# Side-chain replacements in a nanobody directed at an Anaeromicrobium spore coat protein

The target is a spore coat protein from Anaeromicrobium.

Target sequence: MDHAYKNAKTQIMMYAFLDESRKKEELLINKIQLYVSFIKEKEVKSYLKQMIKTSREHINLCTDMMIKLNLE

Starting nanobody, numbered sequentially along its chain: QVQLQESGGGLVQAGGSLRLSCAASGRHFSLFDMGWFRQAPGKEREFVATITASLGTTYYTDSVKGRFTISRDNAKNTVYLQMNSLKPDDTAVYYCAALRGVDTDDVTVSDARYWGQGTQVTVSS

Folding the sequences together gives this model.
Amino acid sequence: MDHAYKNAKTQIMMYAFLDESRKKEELLINKIQLYVSFIKEKEVKSYLKQMIKTSREHINLCTDMMIKLNLE
Amino acid sequence: QVQLQESGGGLVQAGGSLRLSCAASGRHFSLFDMGWFRQAPGKEREFVATITASLGTTYYTDSVKGRFTISRDNAKNTVYLQMNSLKPDDTAVYYCAALRGVDTDDVTVSDARYWGQGTQVTVSS
């Protein structure tokens, strides 16, 4: 019982961390997309678009892990 | 496994309004980006609107901007599409979809994990 309670608490905290991480990654994406529209230099624009792609991959990973935790 | 069921379609005169609902059953609704797509006769299914799971950020195809509003209610496992100022060109079967995480630039049918059965919207002139 004591062990099961600590495991449940840890899973809830992990789920909350993953959910917060998704939100922060989406905020970054939204901000970069605003800036990309004003950038003319190809190399800078390309790096910013790669950052968006990386953040989306992180969001997808967080979502997959949250589903695996199965707390909903 | 998520099951989606649309409702609220029908016949409406040009300039009118409709509100579509999409009820989800199954687990993890709050984790999926959600979207509406539509398919007119003889045309390919096309993106209409999406709403993200994490921040509720919304995106629209150009032809519906300012007229359609997507929203979600995670407590009711439901997604809505408020359609105002309807035009005959909006006539289509509207599909609700649960999406794998998408960015704002390029939402396609391949992003959908689960589909609803569709609801017909017909806009007469």
């Amino acid at each position: 019982m004591d062990h099961a309670y600590k495991n449940a608490k840890t899973q809830i905290m992990m789920y909350a961390f993953l959910d917060e991480s998704r939100k922060k990654e989406e905020l970054l994406i939204n901000k970069i997309q605003l800036y990309v529209s004003f950038i003319k230099e190809k190399e800078v624009k390309s790096y910013l678009k790669q950052m968006i792609k990386t953040s989306r991959e992180h969001i997808n990973l967080c979502t997959d892990m949250m589903i695996k935790l199965n707390l909903e | 496994q998520v099951q989606l069921q649309e409702s609220g379609g029908g016949l409406v005169q040009a300039g009118g309004s409709l509100r579509l609902s999409c009820a989800a059953s199954g687990r993890h609704f709050s984790l999926f980006d959600m979207g509406w797509f539509r398919q007119a006769p003889g045309k390919e299914r096309e993106f209409v609107a999406t709403i993200t799971a994490s921040l509720g950020t919304t995106y629209y195809t150009d032809s519906v901007k300012g007229r359609f509003t997507i929203s979600r209610d995670n407590a009711k496992n439901t997604v809505y599409l408020q359609m105002n100022s309807l035009k005959p060109d909006d006539t289509a079967v509207y599909y609700c979809a649960a999406l794998r995480g998408v960015d704002t630039d390029d939402v396609t049918v391949s992003d959908a994990r689960y589909w609803g059965q569709g609801t017909q919207v017909t806009v007469s002139s």

All structures, and all verdicts on whether binding increases, decreases or holds steady, come from computation rather than measurement.

## Round 1: H28Y and L55K

With H28Y in CDR1 and L55K in CDR2, predicted affinity falls sharply relative to the starting design, the initial reference. Originally, H28 contacts target I67 and N70, while L55 lies against target K23, E26 and L27. The variant cannot be placed reliably, so its contacts offer no explanation.

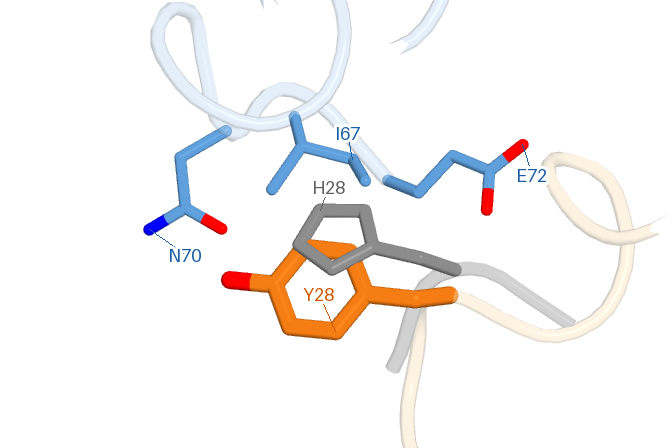
H28Y overlaid on the reference pose near target I67, N70 and E72, with the old side chain gray, the new one orange and target residues blue. Only one of the repeated predictions is pictured each time, with dashes for its possible hydrogen bonds; the discussion ignores those that don't recur across predictions.

## Round 2: L31K and T57D

Together, L31K and T57D are predicted to weaken binding greatly. In the reference, L31 rests against target M66 and I67, and T57 hydrogen-bonds to target E26 and N30. No dependable pose emerges, but lysine may suit the nonpolar patch poorly, and aspartate may repel target E26.

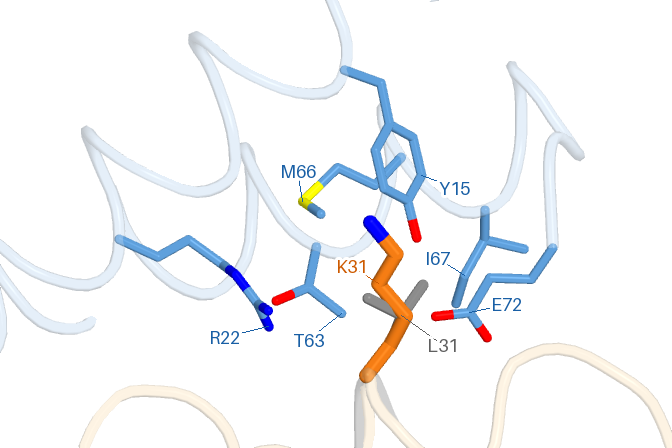
L31K overlaid on the reference pose near target R22, M66, I67 and E72.

## Round 3: H28W and S30N

The CDR1 replacements H28W and S30N are expected to hurt binding. Hydrogen bonds from H28 to target N70 and from S30 to target E72 give way to glancing contacts, and binder R27 also loses its bond to N70. Disruption of this polar network is a plausible cause.

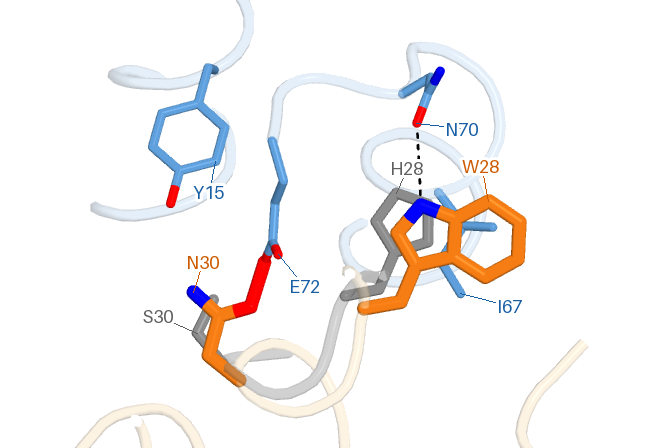
H28W and S30N with target Y15, I67, N70 and E72.

## Round 4: T104K and D106E

Predicted affinity rises with T104K and D106E in CDR3, and this variant becomes the reference. K104 only grazes target Q33, to which T104 was hydrogen-bonded, and neither acid at position 106 makes a lasting contact. Binder L31 gains contact with target E72, but these changes do not readily explain the improvement.

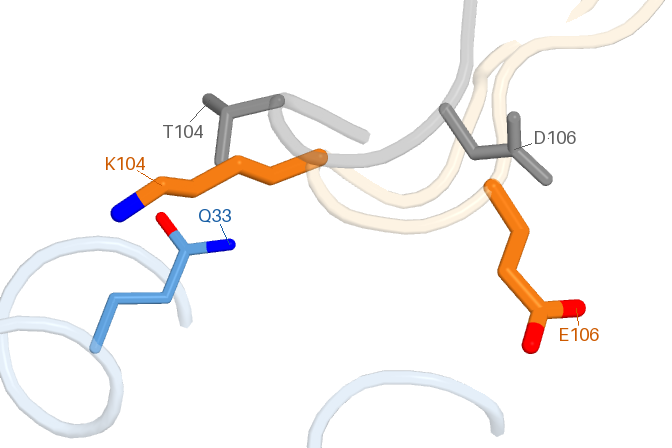
T104K and D106E with target Q33.

## Round 5: G101A

G101A in CDR3 is predicted to stabilize the complex and joins K104 and E106 in the reference. Alanine keeps the backbone hydrogen bond to target N60 and adds packing against target R56 and I59, suggesting that its methyl group fills a small gap. Binder E106 gains a salt bridge to target R56, although binder L31, S54 and R100 lose some contact.

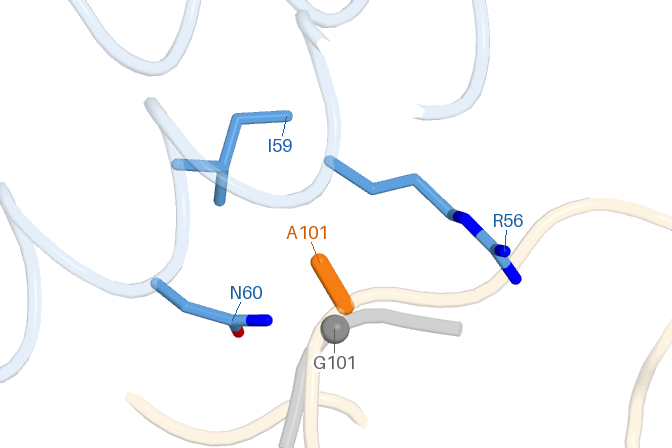
G101A with target R56, I59 and N60.

## Round 6: L31Q

L31Q is predicted to diminish binding severely. Glutamine keeps the backbone hydrogen bond to target R22 and adds a bond to target Y15, but gives up leucine's packing against target M66 and E72. The polar bond apparently cannot compensate for the lost nonpolar contact.

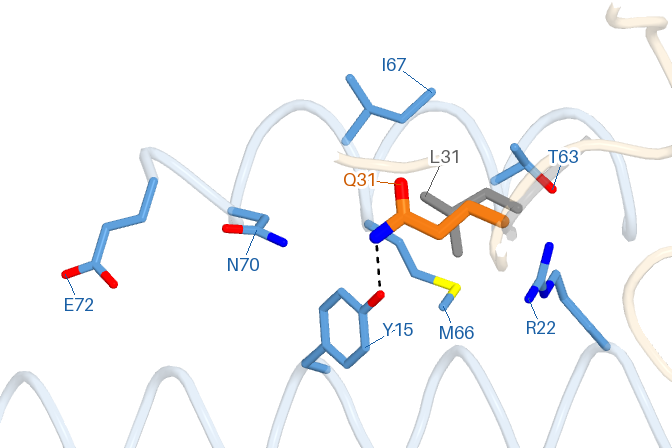
L31Q with target Y15, R22, M66 and E72.

## Round 7: H28Q and S54T

Combining H28Q with S54T lowers predicted affinity. Q28 still hydrogen-bonds to target N70 and also bonds to the backbone of target I67, while T54 adds a bond to target E26. Elsewhere, binder R27 loses its bond to target N70, L55 its backbone bond to target E26, and D103 its contact with target I52. These losses may outweigh the gains.

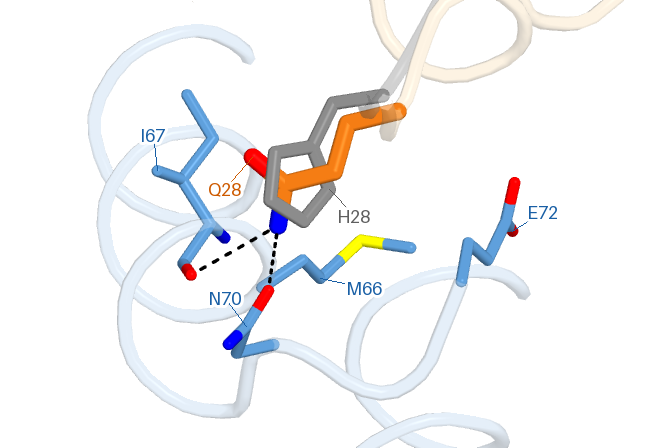
H28Q with target M66, I67, N70 and E72.

## Round 8: R27E

R27E in CDR1 leaves predicted affinity essentially unchanged and is not retained. Arginine hydrogen-bonds to target N70 and the backbone of target E72, whereas glutamate merely brushes N70. Those bonds therefore seem to contribute little net stability.

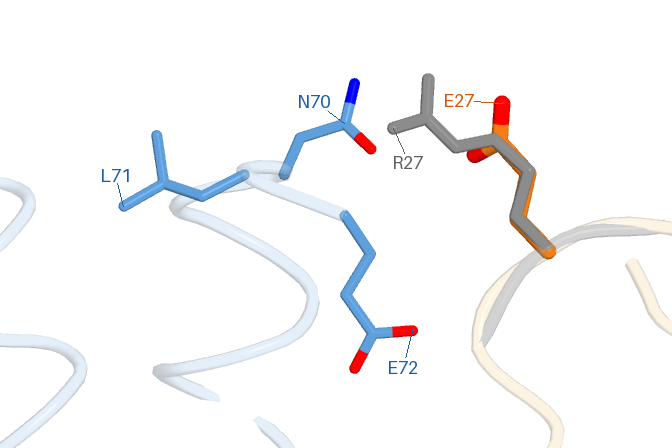
R27E with target N70, L71 and E72.

## Round 9: K104L

K104L is predicted to destabilize the complex. Both side chains only skim target Q33, so the effect may be indirect. Within the same loop, E106 loses its salt bridge to target R56 and D103 its packing against target I52, although V102 gains a backbone bond to R56.

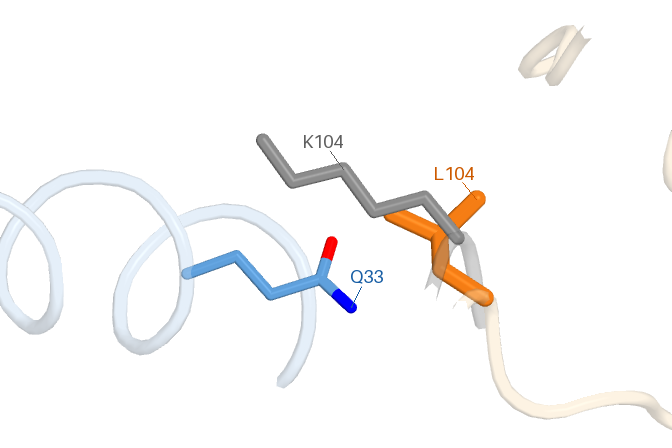
K104L with target Q33.

## Round 10: H28Y and L31F

A large fall in predicted affinity follows H28Y and L31F. Y28 touches target N70 without histidine's hydrogen bond, and F31 lies against target M66 and I67 instead of M66 and E72. Binder R27 and S30 both lose their bonds to target E72, suggesting that one or both larger side chains shift CDR1.

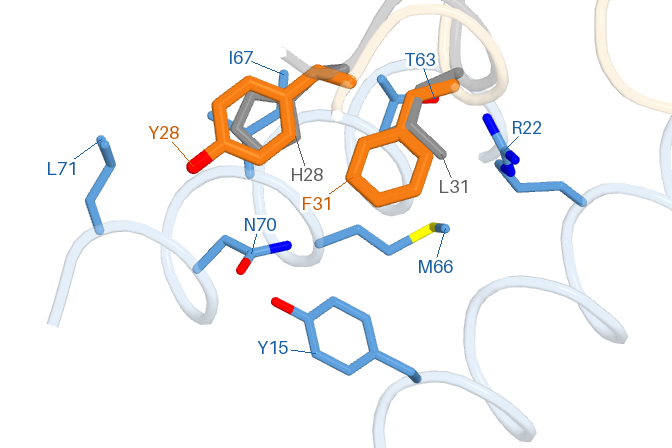
L31F and H28Y with target R22, M66, I67 and N70.

## Round 11: S54E

S54E in CDR2 is expected to hurt binding substantially. Serine contacts target K23, while glutamate reaches further, forming a salt bridge with target R22 but also approaching the like charge of target E26. That repulsion, along with loss of the bridge between binder E106 and target R56, may outweigh the new pairing.

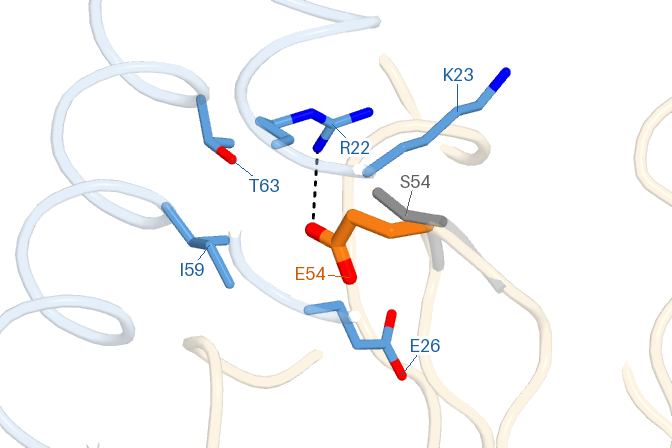
S54E with target R22, K23 and E26.

## Round 12: L31Y and D103L

The pair L31Y and D103L is predicted to weaken binding markedly. Y31 adds contact with target I67 and hydrogen bonds to the backbone of target L71 and E72. L103 stays against target I52, but the salt bridges from binder positions 103 and 106 to target R56 disappear. Lost charge pairing may be responsible, though the two replacements' effects cannot be separated.

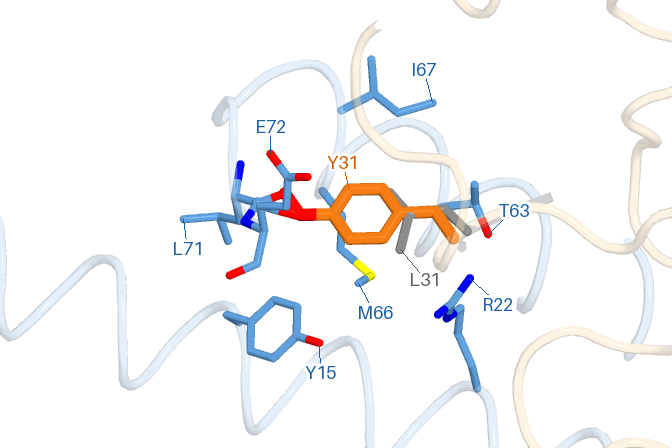
L31Y with target M66, I67, L71 and E72.

## Round 13: L55E

Predicted affinity drops steeply with L55E. Glutamate keeps leucine's contacts with target E26 and L27, but an acidic and a nonpolar neighbour are probably poor company for a carboxylate. Binder S54 gains hydrogen bonds, while binder S30, L31 and T57 lose theirs to target E72, R22 and E26, respectively.

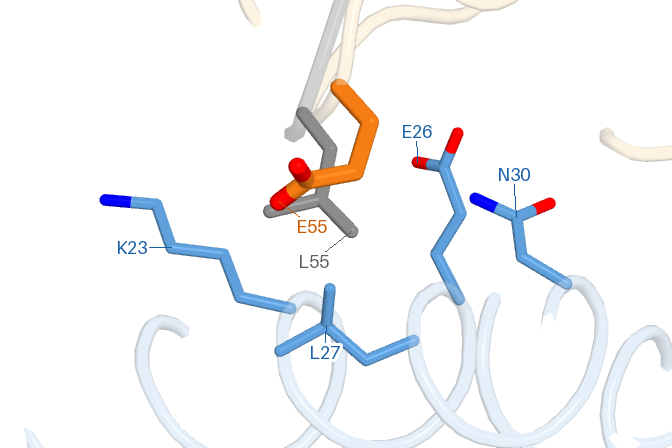
L55E with target K23, E26, L27 and N30.

## Round 14: T52D

T52D in CDR2 is predicted to destabilize the complex severely. Threonine sits against target E26 and hydrogen-bonds to it. Aspartate would replace a hydroxyl donor with a negative charge beside that acid. Repulsion is a reasonable inference, although the variant yields no trustworthy pose.

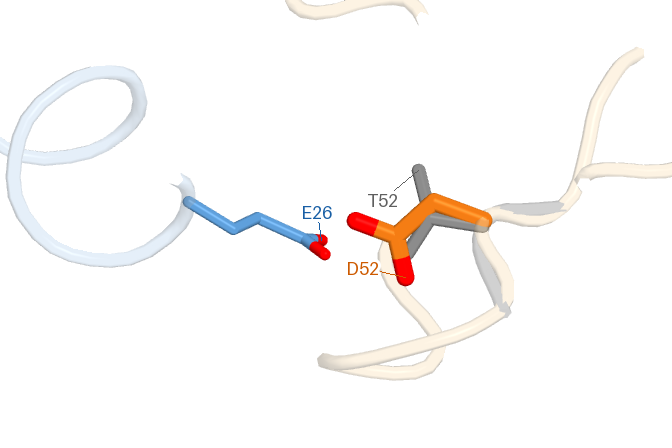
T52D overlaid on the reference pose beside target E26.

## Round 15: L31G and R100Y

Introducing L31G and R100Y is predicted to diminish binding greatly. Glycine removes the side chain that meets target M66 and E72, whereas R100 in CDR3 has only marginal contact with target N60 to lose. The variant's placement is uncertain, and either replacement could contribute.

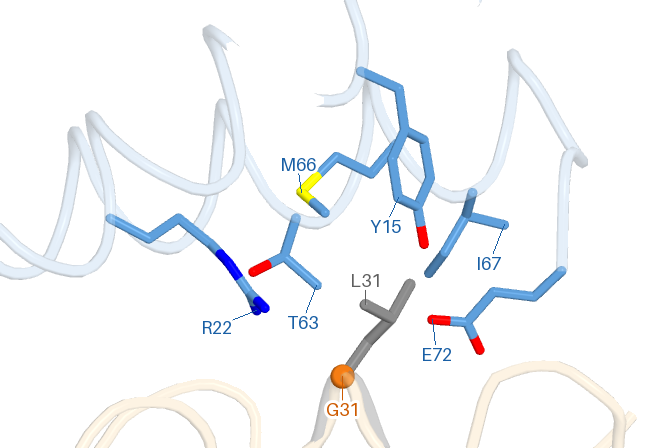
L31G overlaid on the reference pose near target R22, M66 and E72.

## Round 16: R113N

With R113N in CDR3, predicted affinity holds about level, and the reference stands. Asparagine loses arginine's salt bridge to target D64 and makes no stable contact of its own. Binder R100 pairs with D64 instead, which probably compensates.

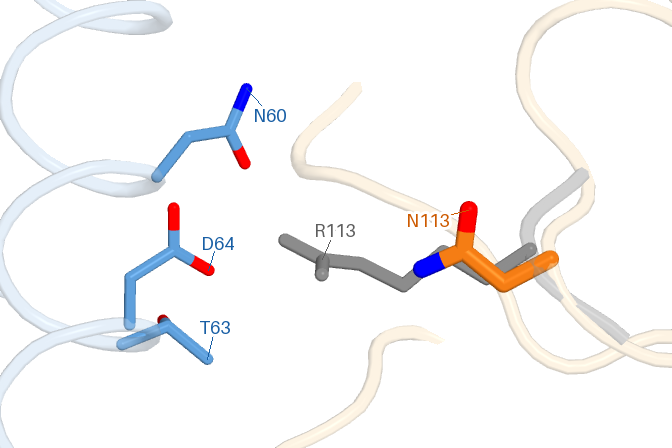
R113N with target N60, T63 and D64.

## Round 17: L55V

L55V is predicted to weaken binding. Valine still rests against target E26 and L27 but lacks the backbone hydrogen bond to E26, and binder D103 loses contact with target I52. The shorter, β-branched side chain may fit this surface less well, so nonpolar character alone seems insufficient.

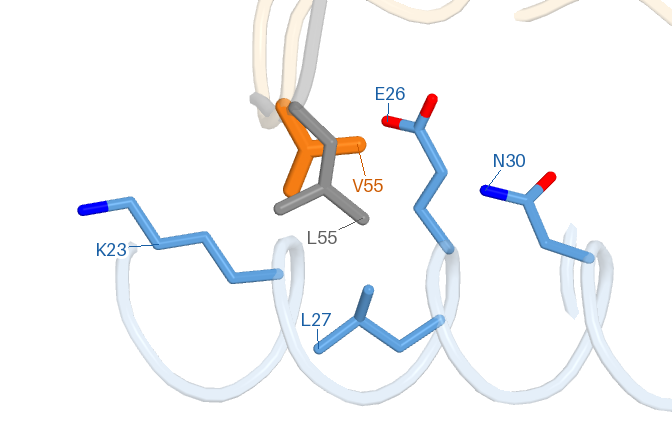
L55V with target K23, E26, L27 and N30.

## Final design

The best design is the reference from round 5, carrying G101A, T104K and D106E. Its predicted affinity is far above that of the start, and its interface is modelled with moderate confidence.

Final sequence: QVQLQESGGGLVQAGGSLRLSCAASGRHFSLFDMGWFRQAPGKEREFVATITASLGTTYYTDSVKGRFTISRDNAKNTVYLQMNSLKPDDTAVYYCAALRAVDKDEVTVSDARYWGQGTQVTVSS

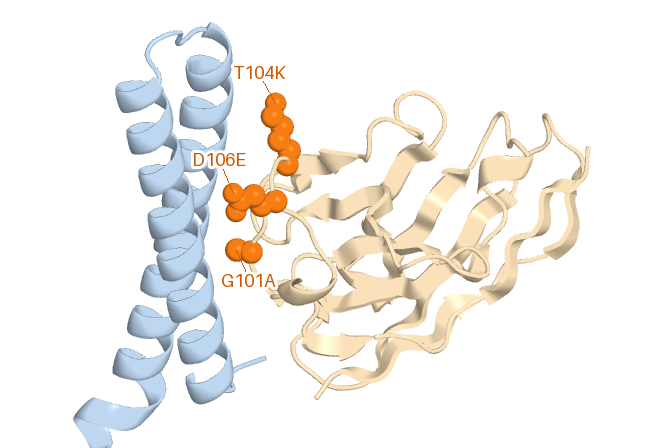
The whole final complex, with the target pale blue, the binder pale orange and side chains that differ from the start as orange spheres.

## What the target wants from a binder

In CDR1, the predictions favor leucine at position 31 against target M66, with H28 and S30 hydrogen-bonding to target N70 and E72. Every variant altering these positions fares worse, although only L31Q is tested alone. In CDR2, they favor hydroxyl side chains at 52 and 57 facing target E26, and leucine at 55 against target L27.

In CDR3, alanine is preferred to glycine at 101, beside target R56 and I59. The acids D103 and E106 pair with target R56, though the benefit of E106 is seen only together with K104. Lysine at 104 outperforms leucine despite little direct contact. Binder R27 and R113 each tolerate the replacement tried.

The predictions argue against acids at binder positions 52, 54 and 55, all near target E26, and against trading either interface leucine for a polar residue. Less certainly, they disfavor large aromatics at 28 and 31. An added hydrogen bond or salt bridge often fails to raise predicted affinity when existing contacts are lost along the way.